# A minibinder on the surface of an aspartyl protease family protein

Let's begin with the surface the binder covers: a helical stretch of the target, the loop that follows it, and some neighbouring strands. The target is an aspartyl protease family protein from Leptolyngbyaceae, possibly just one domain of it, and the binder has 76 residues.

Here is the target: MGKVIVSMTLTNWADQVLADRGFIPAVDIRTCTVDNALVDTGTTRLCLPVDVIEKLGLKKIGTIDAQTATGPQVVDVYAGLQINVEGREGRYDCVVLPAGQTPLLGLIPLEDLGLDPDLQNQRLRHLPTTGKETYMTIL

And here is the starting binder: QKYDIDFDELLEEYKGNPFVYGLILAIRDINNGESKSSYAEVVEFFKEIKNGEFSEYFDDDSEKLLKKLFKLLKKQ

Modelled complex:
């Protein structure tokens, strides 16, 4: 009771940049949709299983110390991910999870996208656009 | 123009590095006469992204490879 499960469309943003500049065809943009992402305000970051990260061809940029379900671990961080959640888009680093684990949509992307979990109705509430990826709300 | 490089091997090696991978694809397509982009456009894009926000995608090995490939295409 109280879980919020969402669909996320995931895109390799570097592929998108290359395609927009005409260096690769649009069909070569690596993208996939996961339908089982758990909205988890107890998690700070976006977390994806390694099989998804490999399918998308994301670039490893470093590691962090994390508390996982099996205790403290050093986990890999990947860059170059664009996500779309219920029509709102953003770019985030992601933390790797073991293959087959449930993707986690954490606080940073939720706050940035203006998406707020409604645990009672098991859905995301849409707050007004933050303007982070635009020319601000100076109008 | 013919170019004795195994692009499939290079693409497999760099599949976890999208900018290097995409530049190798662009170079392959120029080499095969199938590219809509010119040599100059690909070189300028490489310089732009290597010296900008995407510099972390490049290291000494990948830069040396790309520069070598550009030189070989230019001799055509």

The target's helix presents Trp13, Ala14, Val17, Leu18 and Arg21, its loop carries Phe23 and Ile24, and its strands contribute Lys59, Ile61, Ala79 and Arg91. Every structure and binding effect I describe comes from computation, and none has been measured.

Each step makes one edit to the binder and compares the result with the best design so far, which I call the reference. At the outset, that is the starting binder.

## Helix 2 and the loop beyond helix 3

We start in helix 2, with alanine 26 to isoleucine. Once this edit is made, the binder is predicted to grip the target more loosely than the reference does. Both side chains rest against the target's Phe23, so the extra bulk finds no new partner. Elsewhere, binder Phe54 gains target Val17, while binder Phe19 loses target Leu18. Perhaps the larger residue disturbs how the helix sits. We keep alanine.

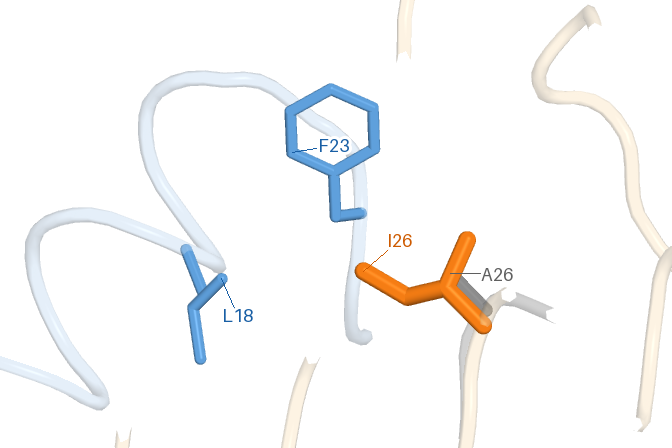
Alanine 26 to isoleucine, with the old side chain in gray, the new one in orange, and the target's Leu18 and Phe23 in blue. Throughout, dashed lines are the polar contacts of just the one model drawn; the discussion ignores those that don't recur across predictions.

Now glutamate 56 to tyrosine, in the loop beyond helix 3: predicted binding is diminished. The glutamate only grazes the target's Lys59, Ile61 and Ala79. Tyrosine settles against them and hydrogen-bonds to the backbone of target Gly80, but across the interface, binder Val42 loses target Phe23. A local gain may be costing the fit elsewhere, and the edit is dropped.

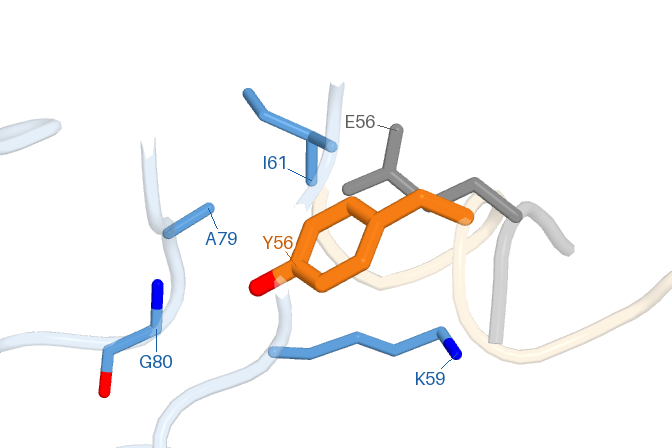
Glutamate 56 to tyrosine, beside the target's Lys59, Ile61, Ala79 and Gly80.

Back in helix 2, with phenylalanine 19 to isoleucine, the modelled complex is likely tighter than with the reference. The phenylalanine spans the target's Ala14, Val17 and Leu18, whereas isoleucine keeps only Ala14. But look at the binder's loop: Glu53 now hydrogen-bonds to target Trp13, and Phe54 gains target Ala14 and Val17. My reading is that a somewhat smaller hydrophobic residue lets the loop settle against the target's helix. This design becomes the reference.

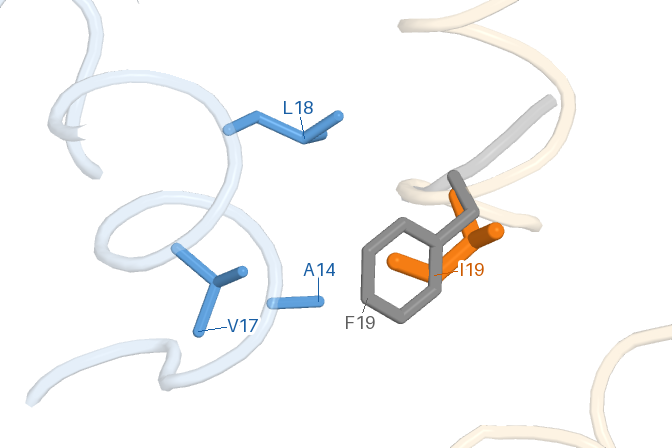
Phenylalanine 19 to isoleucine, with the target's Ala14, Val17 and Leu18.

After leucine 25 to methionine, also in helix 2, we expect the binder to hold the target about as tightly as the reference does. Leucine just brushes the target's Ile24, and the longer, flexible methionine makes fuller contact with it. That contact seems to add little, so leucine stays.

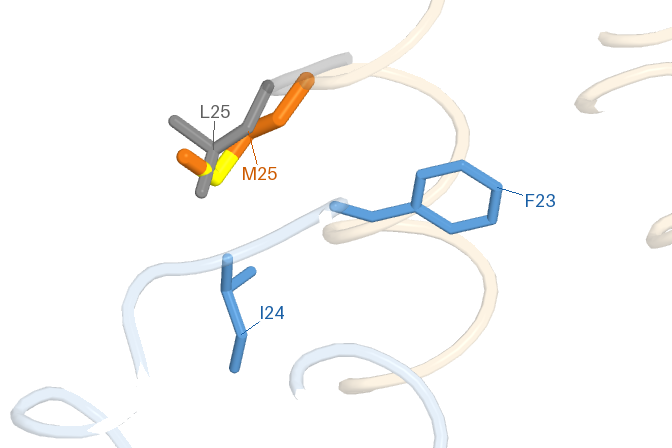
Leucine 25 to methionine, near the target's Phe23 and Ile24.

Next is proline 18 to valine, near the start of that helix, and computed binding is weakened. Proline lies against the target's Ala14, and valine adds target Leu18. Binder Tyr57 gains target Ala14 too, but binder Ser37 loses target Phe23. Proline often suits the first turn of a helix, and its rigidity may matter more than the added contact. We retain it.

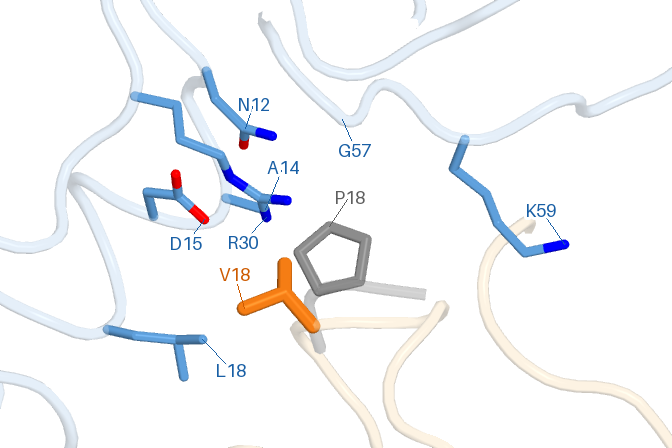
Proline 18 to valine, among target residues including Asn12, Ala14 and Leu18.

## The target's helix and its Phe23 loop

We move to helix 3 for phenylalanine 45 to histidine. The predicted complex is likely far looser than with the reference. Phenylalanine reaches the target's Val17, Leu18, Arg21 and Phe23, and histidine holds on to Phe23 alone. Binder Ile19, Leu23 and Ile49 pick up contacts nearby, while binder Ser37 loses target Phe23. A smaller, more polar ring apparently cannot cover this largely hydrophobic patch, so phenylalanine remains.

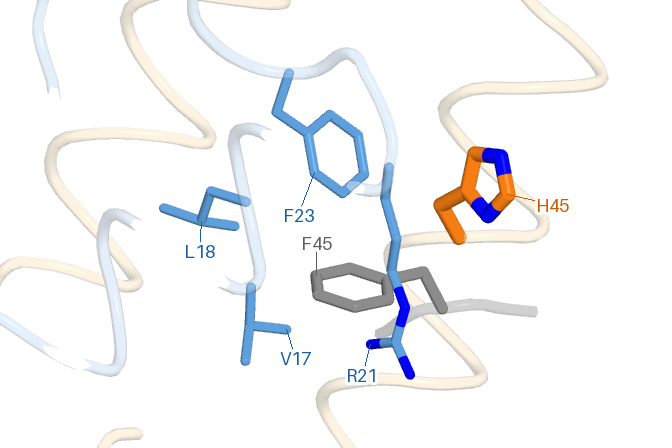
Phenylalanine 45 to histidine, facing the target's Val17, Leu18, Arg21 and Phe23.

Take isoleucine 19 to valine, in helix 2, and the modelled grip is much weaker than that of the reference. Isoleucine sits against the target's Ala14. Valine, one carbon shorter, only skims Ala14 and Leu18, though binder Pro18 gains target Asn12. Together with the phenylalanine result, this suggests a narrow size preference, with the ring too bulky and valine too short. We stay with isoleucine.

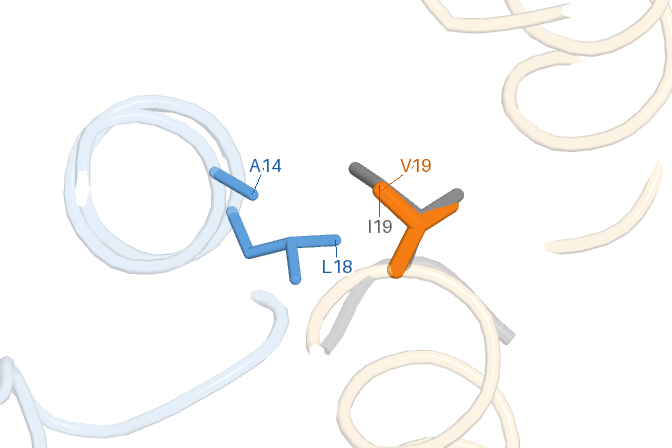
Isoleucine 19 to valine, next to the target's Ala14 and Leu18.

Now serine 37 to leucine, in the loop leading into helix 3: predicted binding is greatly enhanced. Serine and leucine both touch the target's Phe23, and no contacts change elsewhere, so the list of partners doesn't explain the result. Plausibly, leucine buries more of that aromatic ring than a small polar side chain can. We carry Leu37 forward, with Ile19, in the new reference.

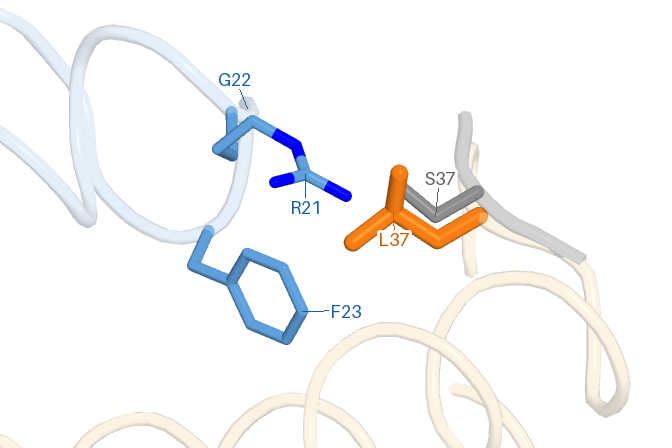
Serine 37 to leucine, alongside the target's Arg21, Gly22 and Phe23.

With phenylalanine 45 to leucine, in helix 3, the computed complex is likely much looser than with the reference. Like histidine, leucine keeps the target's Phe23 and gives up Val17, Leu18 and Arg21. Binder Pro18, Ile19 and Leu23 gain contacts without making up the difference. Leucine is thoroughly hydrophobic, so polarity alone cannot account for both losses, and reach and shape probably matter. The edit is set aside.

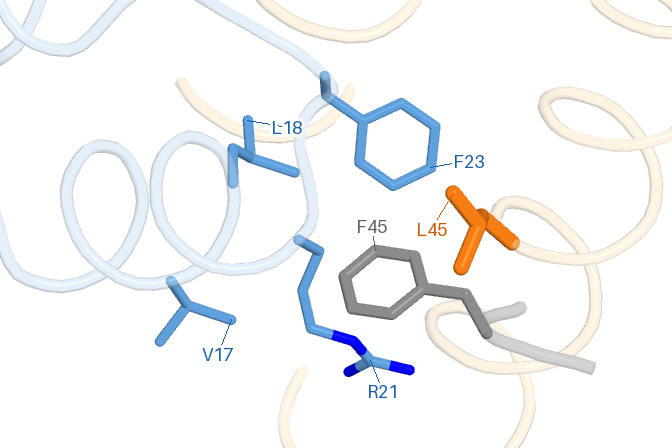
Phenylalanine 45 to leucine, opposite the target's Val17, Leu18, Arg21 and Phe23.

Once we change glycine 22 to alanine in the binder's helix 2, the expected grip is about the same as that of the reference. Glycine lies at the fringe of the target's Leu18 and Phe23, and the new methyl group meets Leu18. Binder Ile19 also gains target Leu18, and binder Leu23 gains target Phe23. There seems to be room for a methyl but little reward for it, so we keep glycine.

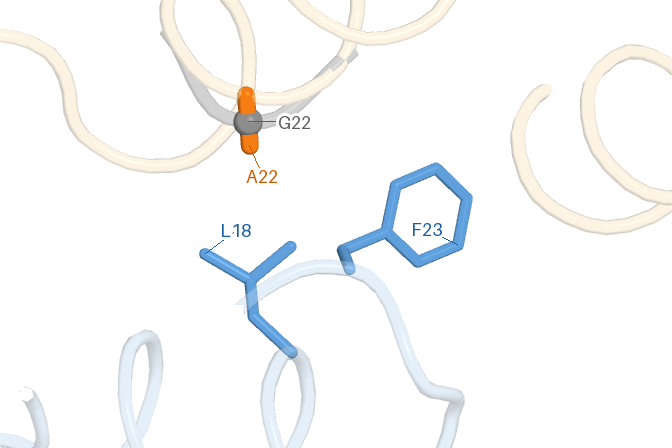
Glycine 22 to alanine in the binder, close to the target's Leu18 and Phe23.

## The loop facing the target's strands

Here is glutamate 56 to tyrosine again, now on the reference carrying Ile19 and Leu37, and predicted binding is sharply diminished. In this background, glutamate rests on the target's Ile61. Tyrosine adds target Lys59 and Ala79, along with the hydrogen bond to the Gly80 backbone. Binder Ile19 gains target Leu18, but binder Asn17 loses target Lys59 and binder Pro18 loses target Ala14. In both backgrounds, accommodating the ring seems to pull other parts of the binder out of place. Glutamate stays.

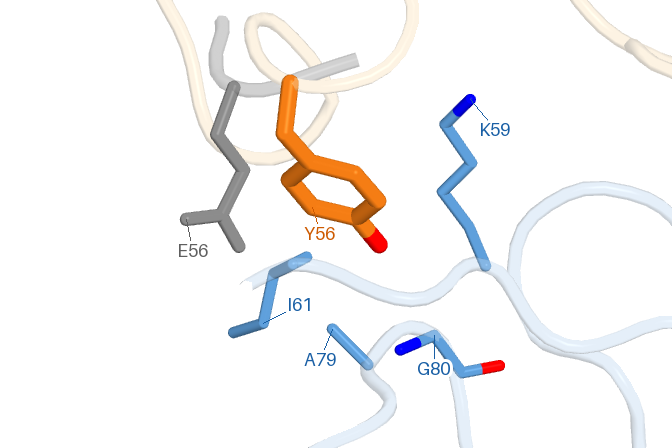
Glutamate 56 to tyrosine, with the target's Lys59, Ile61, Ala79 and Gly80.

For glutamate 56 to proline, the modelled complex is likely no different in strength from the reference. Proline gives up the contact with target Ile61 and finds no lasting replacement. So the glutamate's charge and contact both appear dispensable, which points to bulk as the trouble with tyrosine. The reference is unchanged.

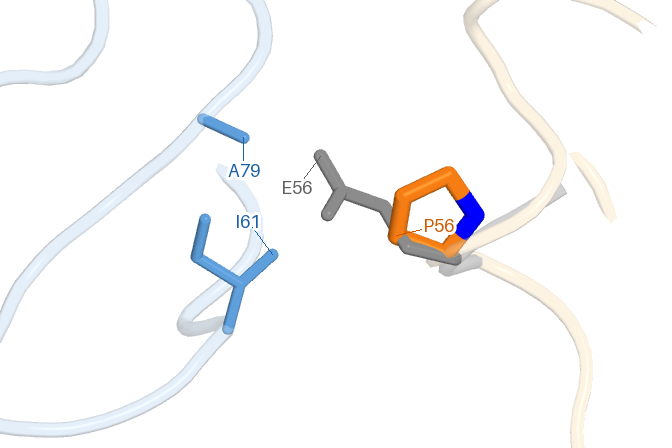
Glutamate 56 to proline, near the target's Ile61 and Ala79.

Next door, with serine 55 to aspartate, the binder is predicted to hold on about as firmly as the reference does. Neither side chain makes a persistent contact with the target. The added negative charge presumably faces solvent, and we leave serine in place.

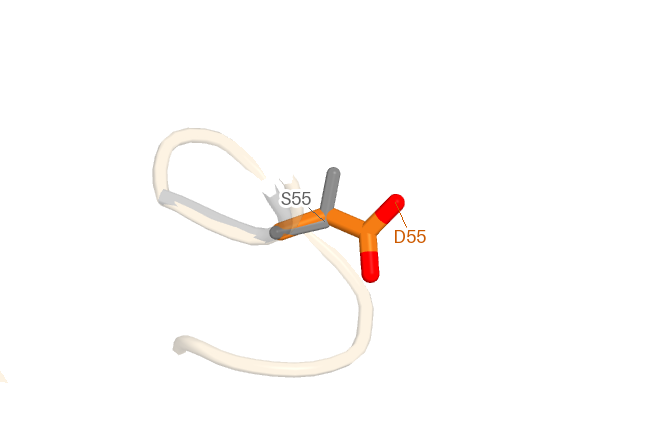
Serine 55 to aspartate, with no target residue close enough to be drawn.

## Across helix 2, the loop and helix 3

Now isoleucine 27 to phenylalanine, in helix 2: computed binding is preserved. Neither residue engages the target in any sustained way, although binder Leu37 gains a contact with target Gly22. A larger hydrophobic group seems to offer little where it doesn't reach the target, so isoleucine remains.

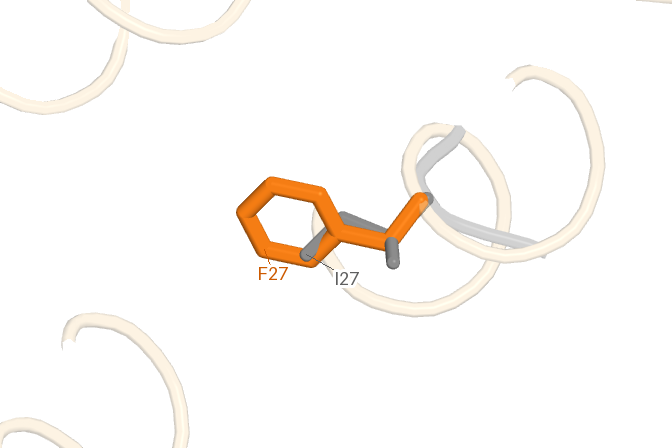
Isoleucine 27 to phenylalanine, with no target residue near enough to show.

With glutamate 53 to glutamine, in the loop, the predicted complex is likely about as tight as with the reference. Glutamate hydrogen-bonds to the target's Trp13 and forms a salt bridge with its Arg91. Neutral glutamine keeps the hydrogen bond and loses the bridge. Salt bridges at a surface compete with water and often contribute little, which may be the case here. We keep glutamate.

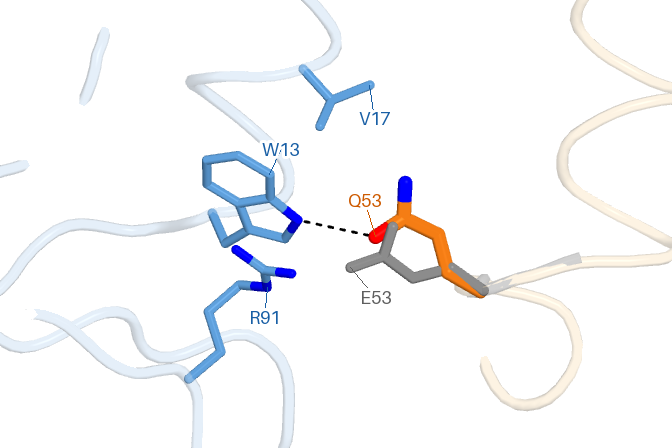
Glutamate 53 to glutamine, beside the target's Trp13, Val17 and Arg91.

Make the edit leucine 25 to isoleucine, in helix 2, and the expected grip again matches that of the reference. Leucine's glancing contact with target Ile24 disappears. Methionine increased that contact and isoleucine removes it, both without a clear effect, so this position appears peripheral. Leucine stays.

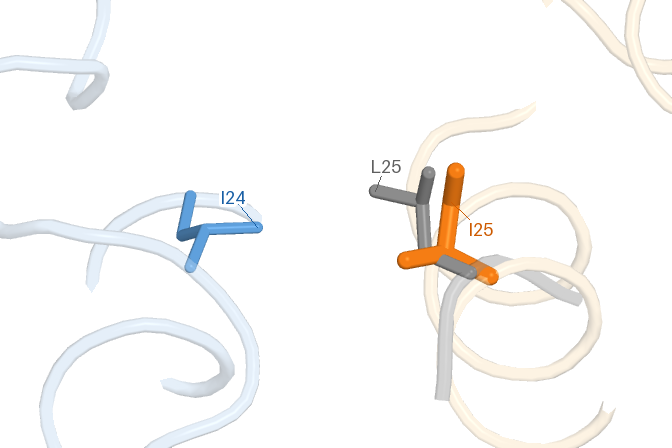
Leucine 25 to isoleucine, next to the target's Ile24.

In helix 3, we try phenylalanine 45 to isoleucine, and predicted binding is greatly diminished. Isoleucine retains the target's Arg21 and Phe23 but loses Val17 and Leu18, while binder Leu23 gains target Phe23. Every replacement tried at this position lets go of Val17 and Leu18, so I infer that spanning from the target's helix to its loop is what makes the phenyl ring valuable. We keep phenylalanine.

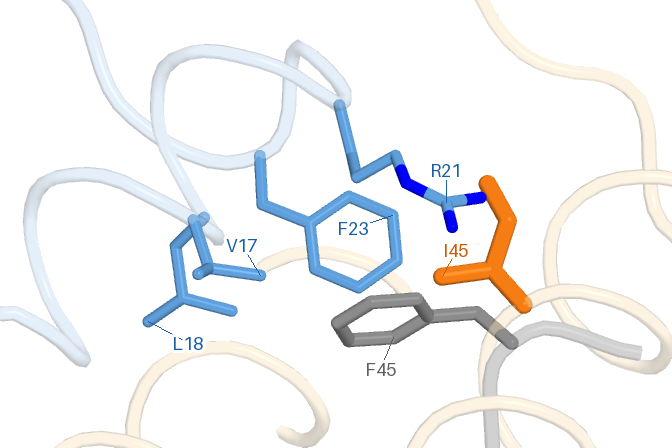
Phenylalanine 45 to isoleucine, facing the target's Val17, Leu18, Arg21 and Phe23.

## The whole interface

The best design carries two edits, phenylalanine 19 to isoleucine and serine 37 to leucine. It is predicted to bind far better than the starting binder, and its interface is modelled with confidence.

Its sequence is: QKYDIDFDELLEEYKGNPIVYGLILAIRDINNGESKLSYAEVVEFFKEIKNGEFSEYFDDDSEKLLKKLFKLLKKQ

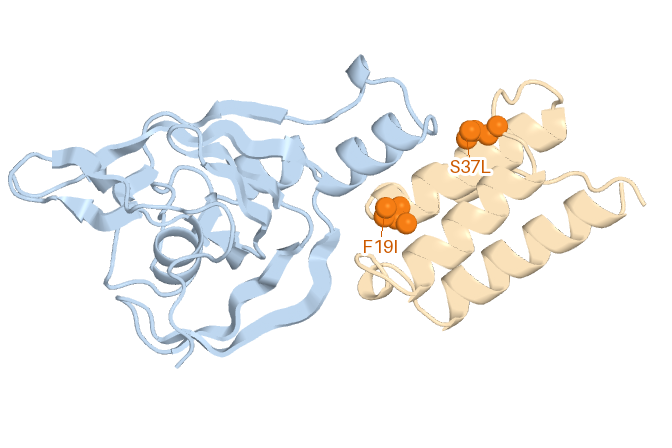
The whole final complex, with the target in pale blue, the binder in pale orange, and the side chains that differ from the start as orange spheres.

So what does this target want? The predictions favor close hydrophobic coverage of its Ala14, Val17, Leu18 and Phe23. On the binder, that means phenylalanine at 45 to span the patch, leucine at 37 against target Phe23, and a medium-sized isoleucine at 19 against target Ala14. They also favor keeping proline at 18 and a small alanine at 26.

In the model, binder Phe54 lies against the target's Trp13, Ala14 and Val17, and binder Glu48 pairs with target Arg21, though neither was edited. Binder positions 22, 25, 27, 53, 55 and 56 each tolerate at least one substitution without a clear predicted gain.

The predictions argue against a smaller side chain at 45, either valine or phenylalanine at 19, and tyrosine at 56. Above all, they favor side chains that fit their place without unsettling the rest of the interface, even when a bulkier one would touch more of the target.